# Antibody Fv mutations against a Paenibacillus HTH araC/xylS-type domain-containing protein

The target is an HTH araC/xylS-type domain-containing protein from Paenibacillus, possibly a single domain of it.

Target sequence: MTANHLSYVFKTQLGVTIHNYLKHVRIEQAKLRIFQGSQNLTEIAEDVGFSSIHLFSRTFKANVGVMPSKFAAIDSTSINK

Starting Fv, numbered sequentially along each chain: VH: QVQLVQSGAEVKKPGSSVKVSCKASGYSILRYLMHWVRQAPGQGLEWIGYIAVKLDVIEYNQKFKDKATITADESTNTAYMELSSLRSEDTAVYYCARSYRGFDYWGQGTLVTVSS VL: DIQMTQSPSTLSASVGDRVTITCSASSSLYHVHWYQQKPGKAPKLLIYTTSNLASGVPARFSGSGSGTEFTLTISSLQPDDFATYYCHQDKSTPYTFGQGTKVEVK

The two are predicted to dock like this:
Amino acid sequence: MTANHLSYVFKTQLGVTIHNYLKHVRIEQAKLRIFQGSQNLTEIAEDVGFSSIHLFSRTFKANVGVMPSKFAAIDSTSINK
Amino acid sequence: QVQLVQSGAEVKKPGSSVKVSCKASGYSILRYLMHWVRQAPGQGLEWIGYIAVKLDVIEYNQKFKDKATITADESTNTAYMELSSLRSEDTAVYYCARSYRGFDYWGQGTLVTVSS
Amino acid sequence: DIQMTQSPSTLSASVGDRVTITCSASSSLYHVHWYQQKPGKAPKLLIYTTSNLASGVPARFSGSGSGTEFTLTISSLQPDDFATYYCHQDKSTPYTFGQGTKVEVK
């Protein structure tokens, strides 16, 4: 079974590419680490598998709708959605 | 001021279950992860799992995934942990703890004693 | 699983001594947290992210380290500091604590 066949099967069964699924998983992991508050955004980006803080921030905003720093706001009304 | 108040000590027979509560005040349990940690008599600290209420995520230490069930009730600002099929080795103090830059607030602990 | 190993397991010291506790991780970490626990009490956060004092923690406590090696130092031991100390990693689940270091009266 080739990598292209595995990618095809993955997409047809999950409705997303392997790359987009990995991206989603990484962003969900980043949310948890932001809530922990123990790592800075550069460390979080590296820890969840992004090659740069800029790519992480852009991808995070694209998937979550806000910059990572804004997502970390303490005000419960800011993050209820 | 943040406070975590746990339910009182329990004495249980083997094979039964127990549900420990952890009521938070001074903040919303939506905002932070809530962890459960056990300490057997004379022993160190062992992480059981956490709930991230806002993110709808629960994660367990694999050792405890068939023993512990973590839940929360946002309307009462309370987290729960249920231990099932209790055995004598489950005798320990069980803590809830919030995390933000480490486990910054802890409950007072709930002693669960399992004996016949 | 990331194993956290503290050294020493037990330490006898006198008031005024400089105390150093080490924590070794089985793989690289960005930071550790340190807790103090007295008998019959819940643990108390002492140091977060390697070197930052938690609220209300006296300045005689300090932390340092990187990678797999971290230290907690008490510059001049006080009577209130006789307790058990734990390091903790929150990088990878299962989150793990060191086995503890008991600091007791010499």

All structures and binding changes here are computed predictions, not laboratory measurements.

## Around target Phe35 and Gln36

Round 1 puts tyrosine in place of VH Arg31, which rests against target Asp75 and Ile79, and serine in place of VL Asp90, which hydrogen-bonds to target Gln36 and Ser38. The variant scores level with the starting design, which remains the working design. Both new residues make only faint contact. New hydrogen bonds from VL His31 to target Glu43 and VL Thr49 to the target Ser38 backbone may offset the losses.

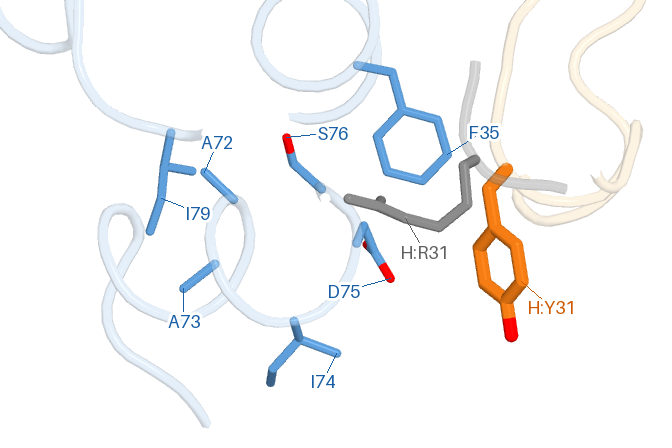
Tyrosine in place of VH Arg31 near target Phe35, Asp75 and Ile79, with the old side chain gray, the new one orange and target residues blue. The close-ups each come from a single predicted structure, whose polar contacts are dashed; the text goes by what most predictions agree on, which may be fewer bonds.

Round 2 places glutamine at VH Ser99, a CDR-H3 residue that only grazes target Phe35. Predicted affinity increases, and the mutation is carried forward. The longer side chain reaches target Gln36, and VH Leu33 now meets target Leu32. This added packing plausibly outweighs contacts lost by VH Val57 and VL Tyr30.

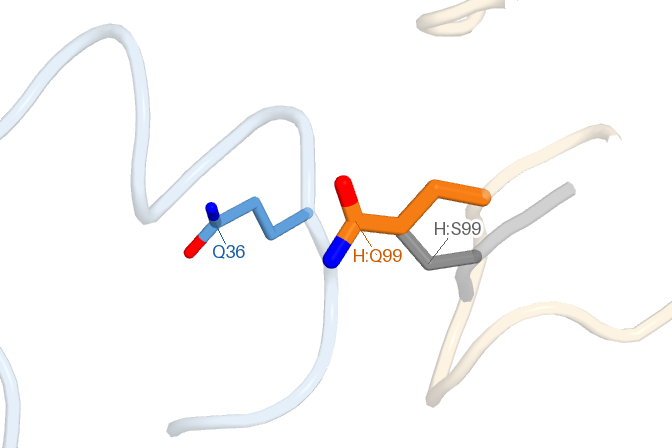
Glutamine in place of VH Ser99, with target Gln36.

In round 3, glycine replaces VH Tyr32, which lies against target Ser76. Predicted affinity is essentially unchanged, and tyrosine stays. Glycine offers little contact, but VH Arg98 gains a hydrogen bond to target Asn80 and VH Tyr100 reaches target Ile79, apparently compensating for the missing ring.

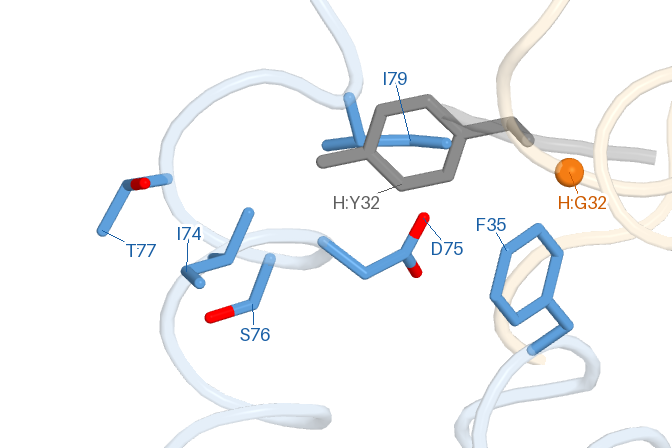
Glycine in place of VH Tyr32, with target Phe35, Ser76 and Ile79.

Round 4 introduces leucine in place of both VH Tyr50, which packs against target Leu32, and VL Asp90, whose backbone hydrogen-bonds to target Gln36. The variant scores far below the working design and is dropped. No reliable binding arrangement is predicted. Leucine may suit the polar surroundings of VL position 90 poorly, or fail to replace the aromatic ring in VH; the pair cannot be separated.

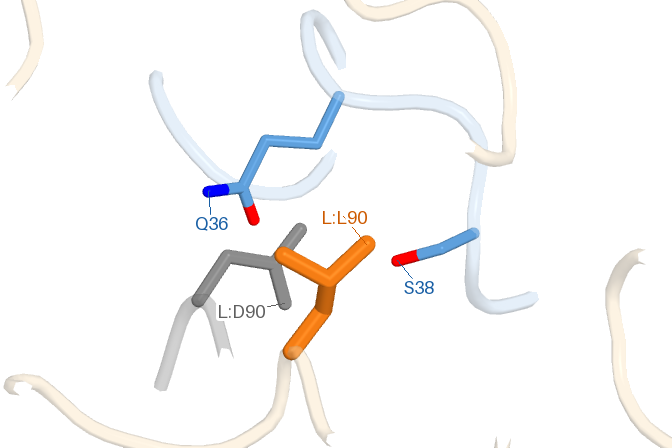
Leucine in place of VL Asp90, with target Gln36 and Ser38.

## The VL loops and the target's acidic helix

Round 5 tests glutamate in place of VL Tyr30, which contacts target Arg33 and Asp47 and hydrogen-bonds to the Asp47 backbone. It scores about the same as the working design and is not kept. Glutamate still touches target Asp47, bringing two negative charges together. Any repulsion seems to cost little, perhaps because water can screen it.

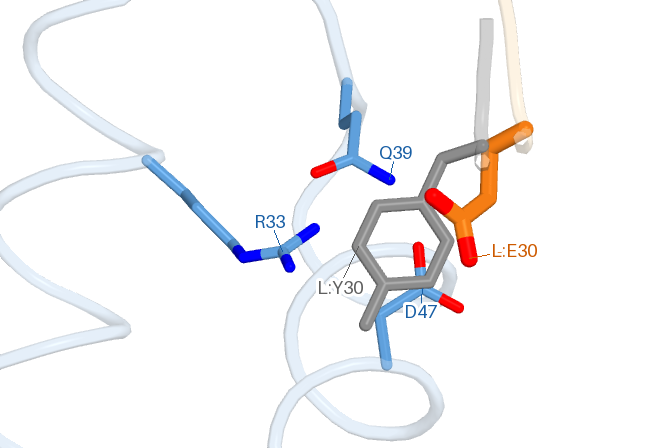
Glutamate in place of VL Tyr30, with target Arg33, Gln39 and Asp47.

Round 6 tries isoleucine in place of the same VL Tyr30. Predicted affinity holds steady, so tyrosine remains. Isoleucine keeps the packing against target Asp47 without the hydrogen bond, suggesting that neither the ring nor its hydroxyl is essential here.

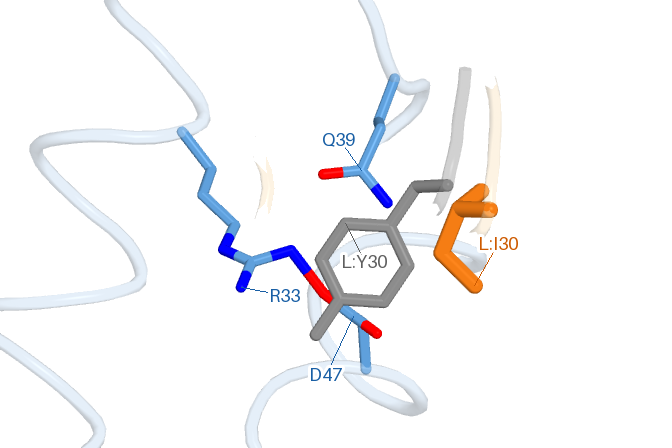
Isoleucine in place of VL Tyr30, with target Arg33, Gln39 and Asp47.

Round 7 combines asparagine in place of VH Arg31, by now only lightly touching target Phe35 and Asp75, with arginine in place of VL Lys91, which skims target Arg33. The pair scores above the working design, and both mutations are adopted. VL Arg91 forms a salt bridge with target Asp47 and a backbone hydrogen bond to Arg33, while VL Tyr30 regains its hydrogen bond to target Glu46. VH Asn31 touches little. Arginine's long, positive side chain suits this acidic patch, although neither mutation is tested alone.

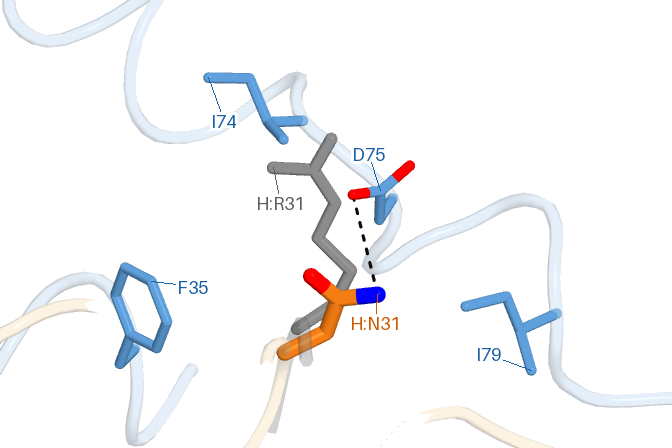
Asparagine in place of VH Arg31, with target Phe35, Asp75 and Ile79.

Round 8 puts aspartate in place of VL Tyr30, which contacts target Glu43, Glu46 and Asp47, and histidine in place of VL Arg91, the salt-bridge partner of Asp47. Predicted affinity decreases, and neither is retained. VL His91 keeps only hydrogen bonds, and VL Asp30 bonds to target Gln39 while sitting near the like charge of Asp47. Removing a positive charge while adding a negative one probably suits this patch poorly, though glutamate alone is tolerated in round 5.

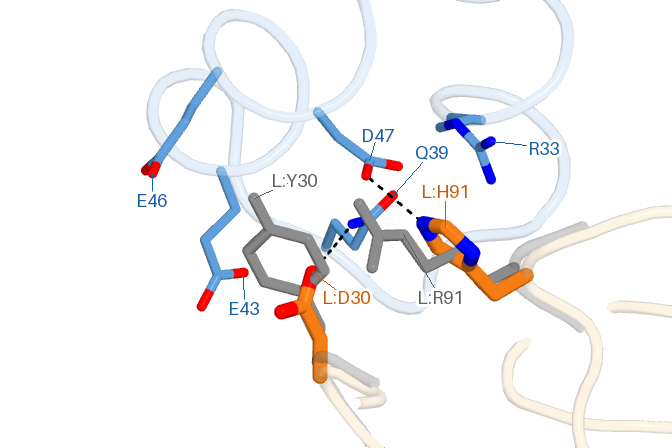
Aspartate in place of VL Tyr30 and histidine in place of VL Arg91, with target Arg33, Glu43, Glu46 and Asp47.

Round 9 exchanges VL Tyr30, on that same acidic helix, for serine, and VL Asp90, bonded through its backbone to target Gln36, for asparagine. Predicted affinity decreases sharply, and the working design stands. Both new residues make only marginal contact, and VL Arg91 loses its packing against target Asp47. Loosening both VL loops together may be the cause, but similar contact losses at VL position 90 are tolerated in round 1.

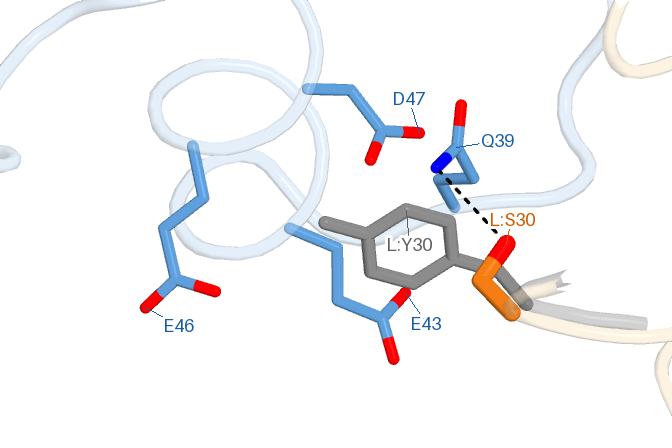
Serine in place of VL Tyr30, with target Gln39, Glu43, Glu46 and Asp47.

## The VH loops and the target's C-terminal stretch

Round 10 places glycine at both VH Tyr32, which brushes target Ser76, Ile79 and Asn80, and VH Gln99, which packs against target Gln36. Predicted affinity increases, and this becomes the working design. The glycines contribute little contact themselves. Instead, VH Tyr27 meets target Asn80, VH Ser28 forms a backbone-to-backbone hydrogen bond with target Lys81, and VH Asn31 bonds to the target Ser78 backbone. Removing bulk may let CDR-H1 settle against the end of the target. VH Gly32 alone makes no difference in round 3, so the gain may depend on the other mutations present.

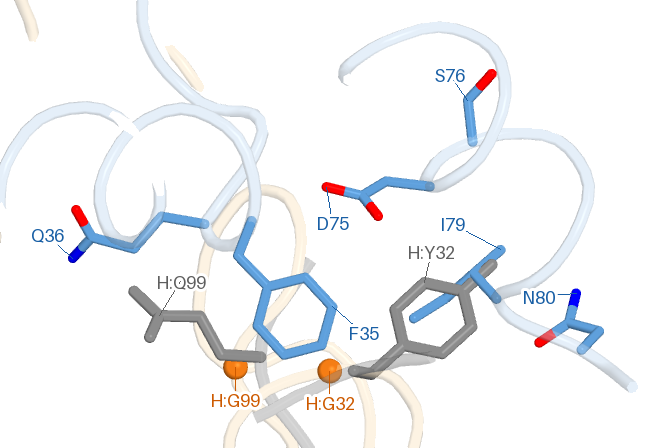
Glycine in place of VH Tyr32 and VH Gln99, with target Phe35, Gln36, Ile79 and Asn80.

Round 11 brings threonine in place of VH Gly26, in slight contact with target Asn80, and tyrosine in place of VH Ala52, in slight contact with target Leu32 and Phe35. The result scores far below the working design and is discarded. VH Tyr52 packs against both hydrophobic residues, but VH Lys54 and Leu55 lose their hold on them. The ring probably crowds out its neighbours, although VH Thr26, still hardly touching the target, could also strain its loop.

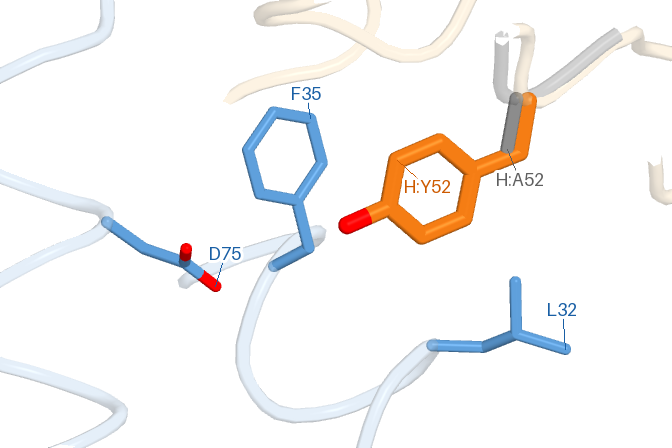
Tyrosine in place of VH Ala52, with target Leu32, Phe35 and Asp75.

Round 12 tests tyrosine in place of VH Asn31, which hydrogen-bonds to the backbone of target Ser78 and Lys81, and asparagine in place of VL His31, which packs and hydrogen-bonds at target Ser38. Predicted affinity shows no clear change, and neither is kept. VL Asn31 preserves the bond to the Ser38 backbone, while VH Tyr31 only packs against target Ser78. Contacts with target Asn80 and Lys81 disappear, perhaps balanced by new bonds from VH Gly32 to target Asp75 and VL His33 to target Ser38.

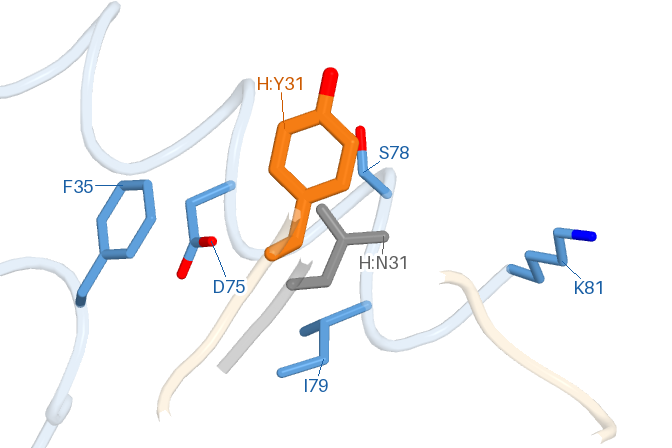
Tyrosine in place of VH Asn31, with target Asp75, Ser78, Ile79 and Lys81.

Round 13 pairs phenylalanine in place of VH Leu33, which sits against target Leu32, Phe35 and Gln36, with isoleucine in place of VL Tyr30 at the acidic helix. The variant scores on a par with the working design, which is retained. VH Phe33 covers the same three residues, so either hydrophobic side chain appears to fit. VL Ile30 packs against target Gln39, Glu43 and Asp47 without bonding to Glu46. VH Lys54 gains a salt bridge to target Asp75, while some contacts with the target loop at Gly37 and Ser38 are lost.

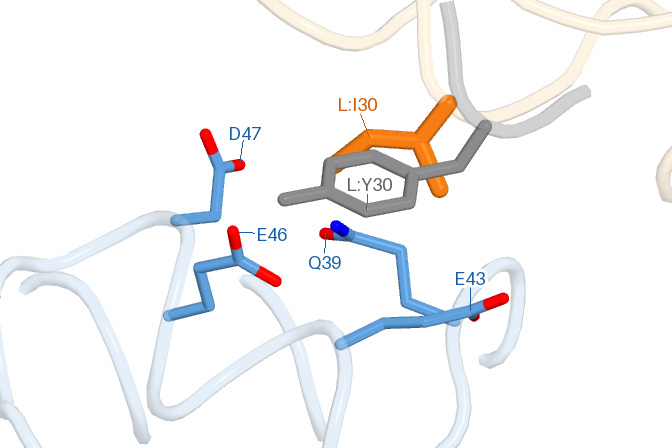
Isoleucine in place of VL Tyr30, with target Gln39, Glu43, Glu46 and Asp47.

Round 14 puts proline in place of VH Leu30, which grazes target Phe35, and phenylalanine in place of VH Asn31, bonded to target Ser78 and Lys81. Predicted affinity stays about the same, and both are set aside. Proline remains peripheral, and phenylalanine packs against target Asp75 and Ser78. As in round 12, VH Gly32 bonds to target Asp75 while VH Tyr27 and Ser28 lose their contacts, suggesting that CDR-H1 has two comparable ways to engage.

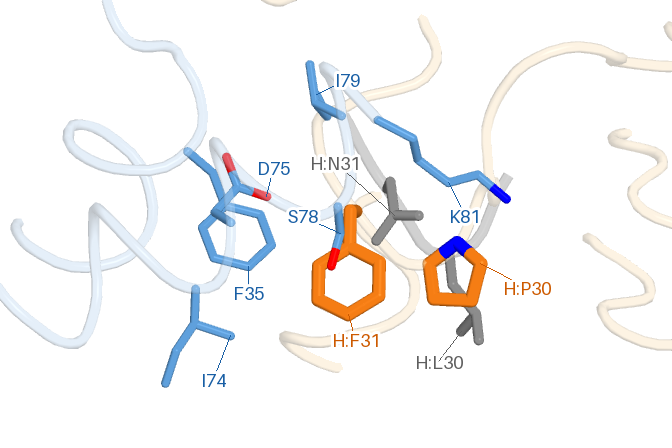
Proline in place of VH Leu30 and phenylalanine in place of VH Asn31, with target Phe35, Asp75, Ser78 and Lys81.

## CDR-H3 and the surrounding loops

In round 15, methionine replaces VH Gly99, which has only faint contact with target Phe35. It scores level with the working design, so glycine stays. Methionine packs against target Gln36, as glutamine does in round 2, and VH Val57 takes over from VH Leu33 at target Leu32. The benefit in round 10 therefore seems not to require a tiny residue at VH position 99.

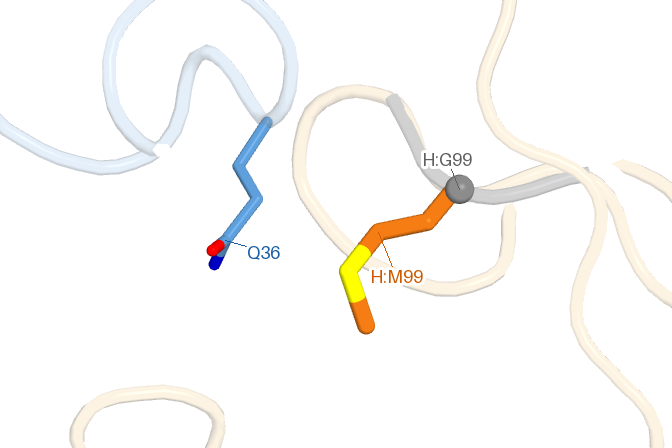
Methionine in place of VH Gly99, with target Gln36.

Round 16 combines arginine in place of VH Gly102, which just reaches target Ser38, with isoleucine in place of VL Tyr30, the partner of target Glu43, Glu46 and Asp47. Predicted affinity decreases steeply, and the pair is rejected. The complex cannot be modelled with confidence. Because VL Ile30 is tolerated in rounds 6 and 13, arginine is the likelier cause, perhaps through crowding or a change in the shape of CDR-H3.

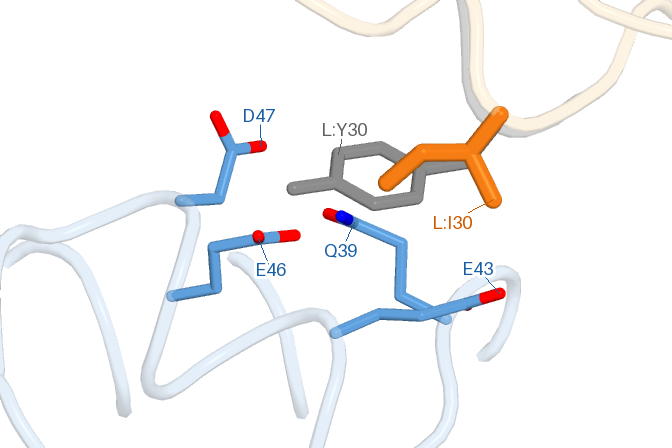
Isoleucine in place of VL Tyr30, laid onto the earlier design's pose, with target Gln39, Glu43, Glu46 and Asp47.

Round 17 introduces glutamate in place of VH Tyr27, which rests on target Asn80, and lysine in place of VL Asp90, which hydrogen-bonds to target Gln36 and Ser38. This variant scores far below the working design and is not pursued. No dependable complex emerges, so contacts cannot explain the drop. A long, positive side chain may fit badly at VL position 90, but losing the VH ring could also matter.

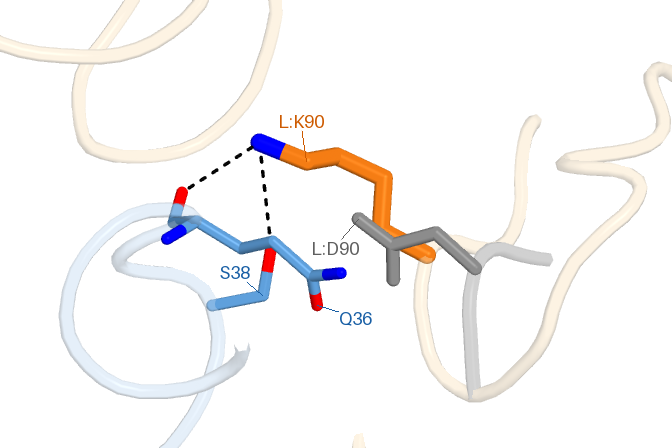
Lysine in place of VL Asp90, with target Gln36 and Ser38.

Round 18 puts phenylalanine in place of VH Ser28, whose backbone bonds to target Lys81, and asparagine in place of VH Leu33, which covers target Leu32, Phe35 and Gln36. Predicted affinity decreases, leaving the working design unchanged. VH Phe28 keeps the backbone bond and adds packing, but VH Asn33 holds only target Phe35, and VH Asn31 loses contacts with target Ile79 and Lys81. A polar residue on the hydrophobic patch is a plausible cause, though it is not isolated.

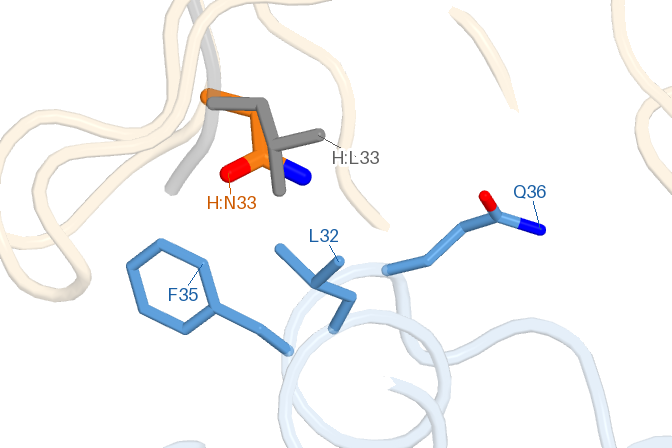
Asparagine in place of VH Leu33, with target Leu32, Phe35 and Gln36.

## What the target wants from a binder

The best design comes from round 10 and carries VH Asn31, Gly32 and Gly99 with VL Arg91. It scores far above the starting design, and its interface is predicted with confidence.

Final Fv: VH: QVQLVQSGAEVKKPGSSVKVSCKASGYSILNGLMHWVRQAPGQGLEWIGYIAVKLDVIEYNQKFKDKATITADESTNTAYMELSSLRSEDTAVYYCARGYRGFDYWGQGTLVTVSS VL: DIQMTQSPSTLSASVGDRVTITCSASSSLYHVHWYQQKPGKAPKLLIYTTSNLASGVPARFSGSGSGTEFTLTISSLQPDDFATYYCHQDRSTPYTFGQGTKVEVK

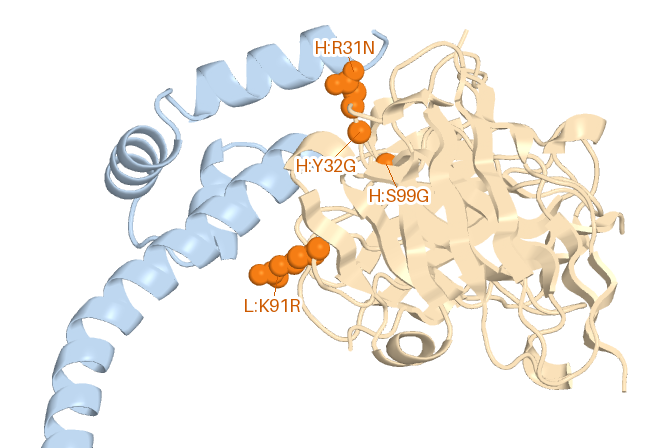
The whole final complex, with the target pale blue, the binder pale orange and side chains that differ from the start as orange spheres.

The predictions favor hydrophobic cover for target Leu32 and Phe35, supplied by VH Leu33 (or phenylalanine), Tyr50 and Leu55. Target Gln36 and Ser38 take hydrogen bonds from the VH Arg101 backbone and from VL His31, Asp90 and Tyr95. At target Asp47, the favored partner is positive, as in VL Arg91. The target's C-terminal stretch pairs with VH Tyr27, Ser28, Asn31 and Arg98, apparently helped by glycine at VH position 32. VL position 30 and VH positions 31 and 99 accept varied side chains.

The predictions argue against bulk at VH positions 52 and 102, a polar residue at VH position 33, and making the VL loops more negative beside the acidic helix. VL position 90 is best left as aspartate or perhaps serine, since variants with leucine, asparagine or lysine there all score far below the working design. Each of these cautions comes from paired mutations and remains an inference.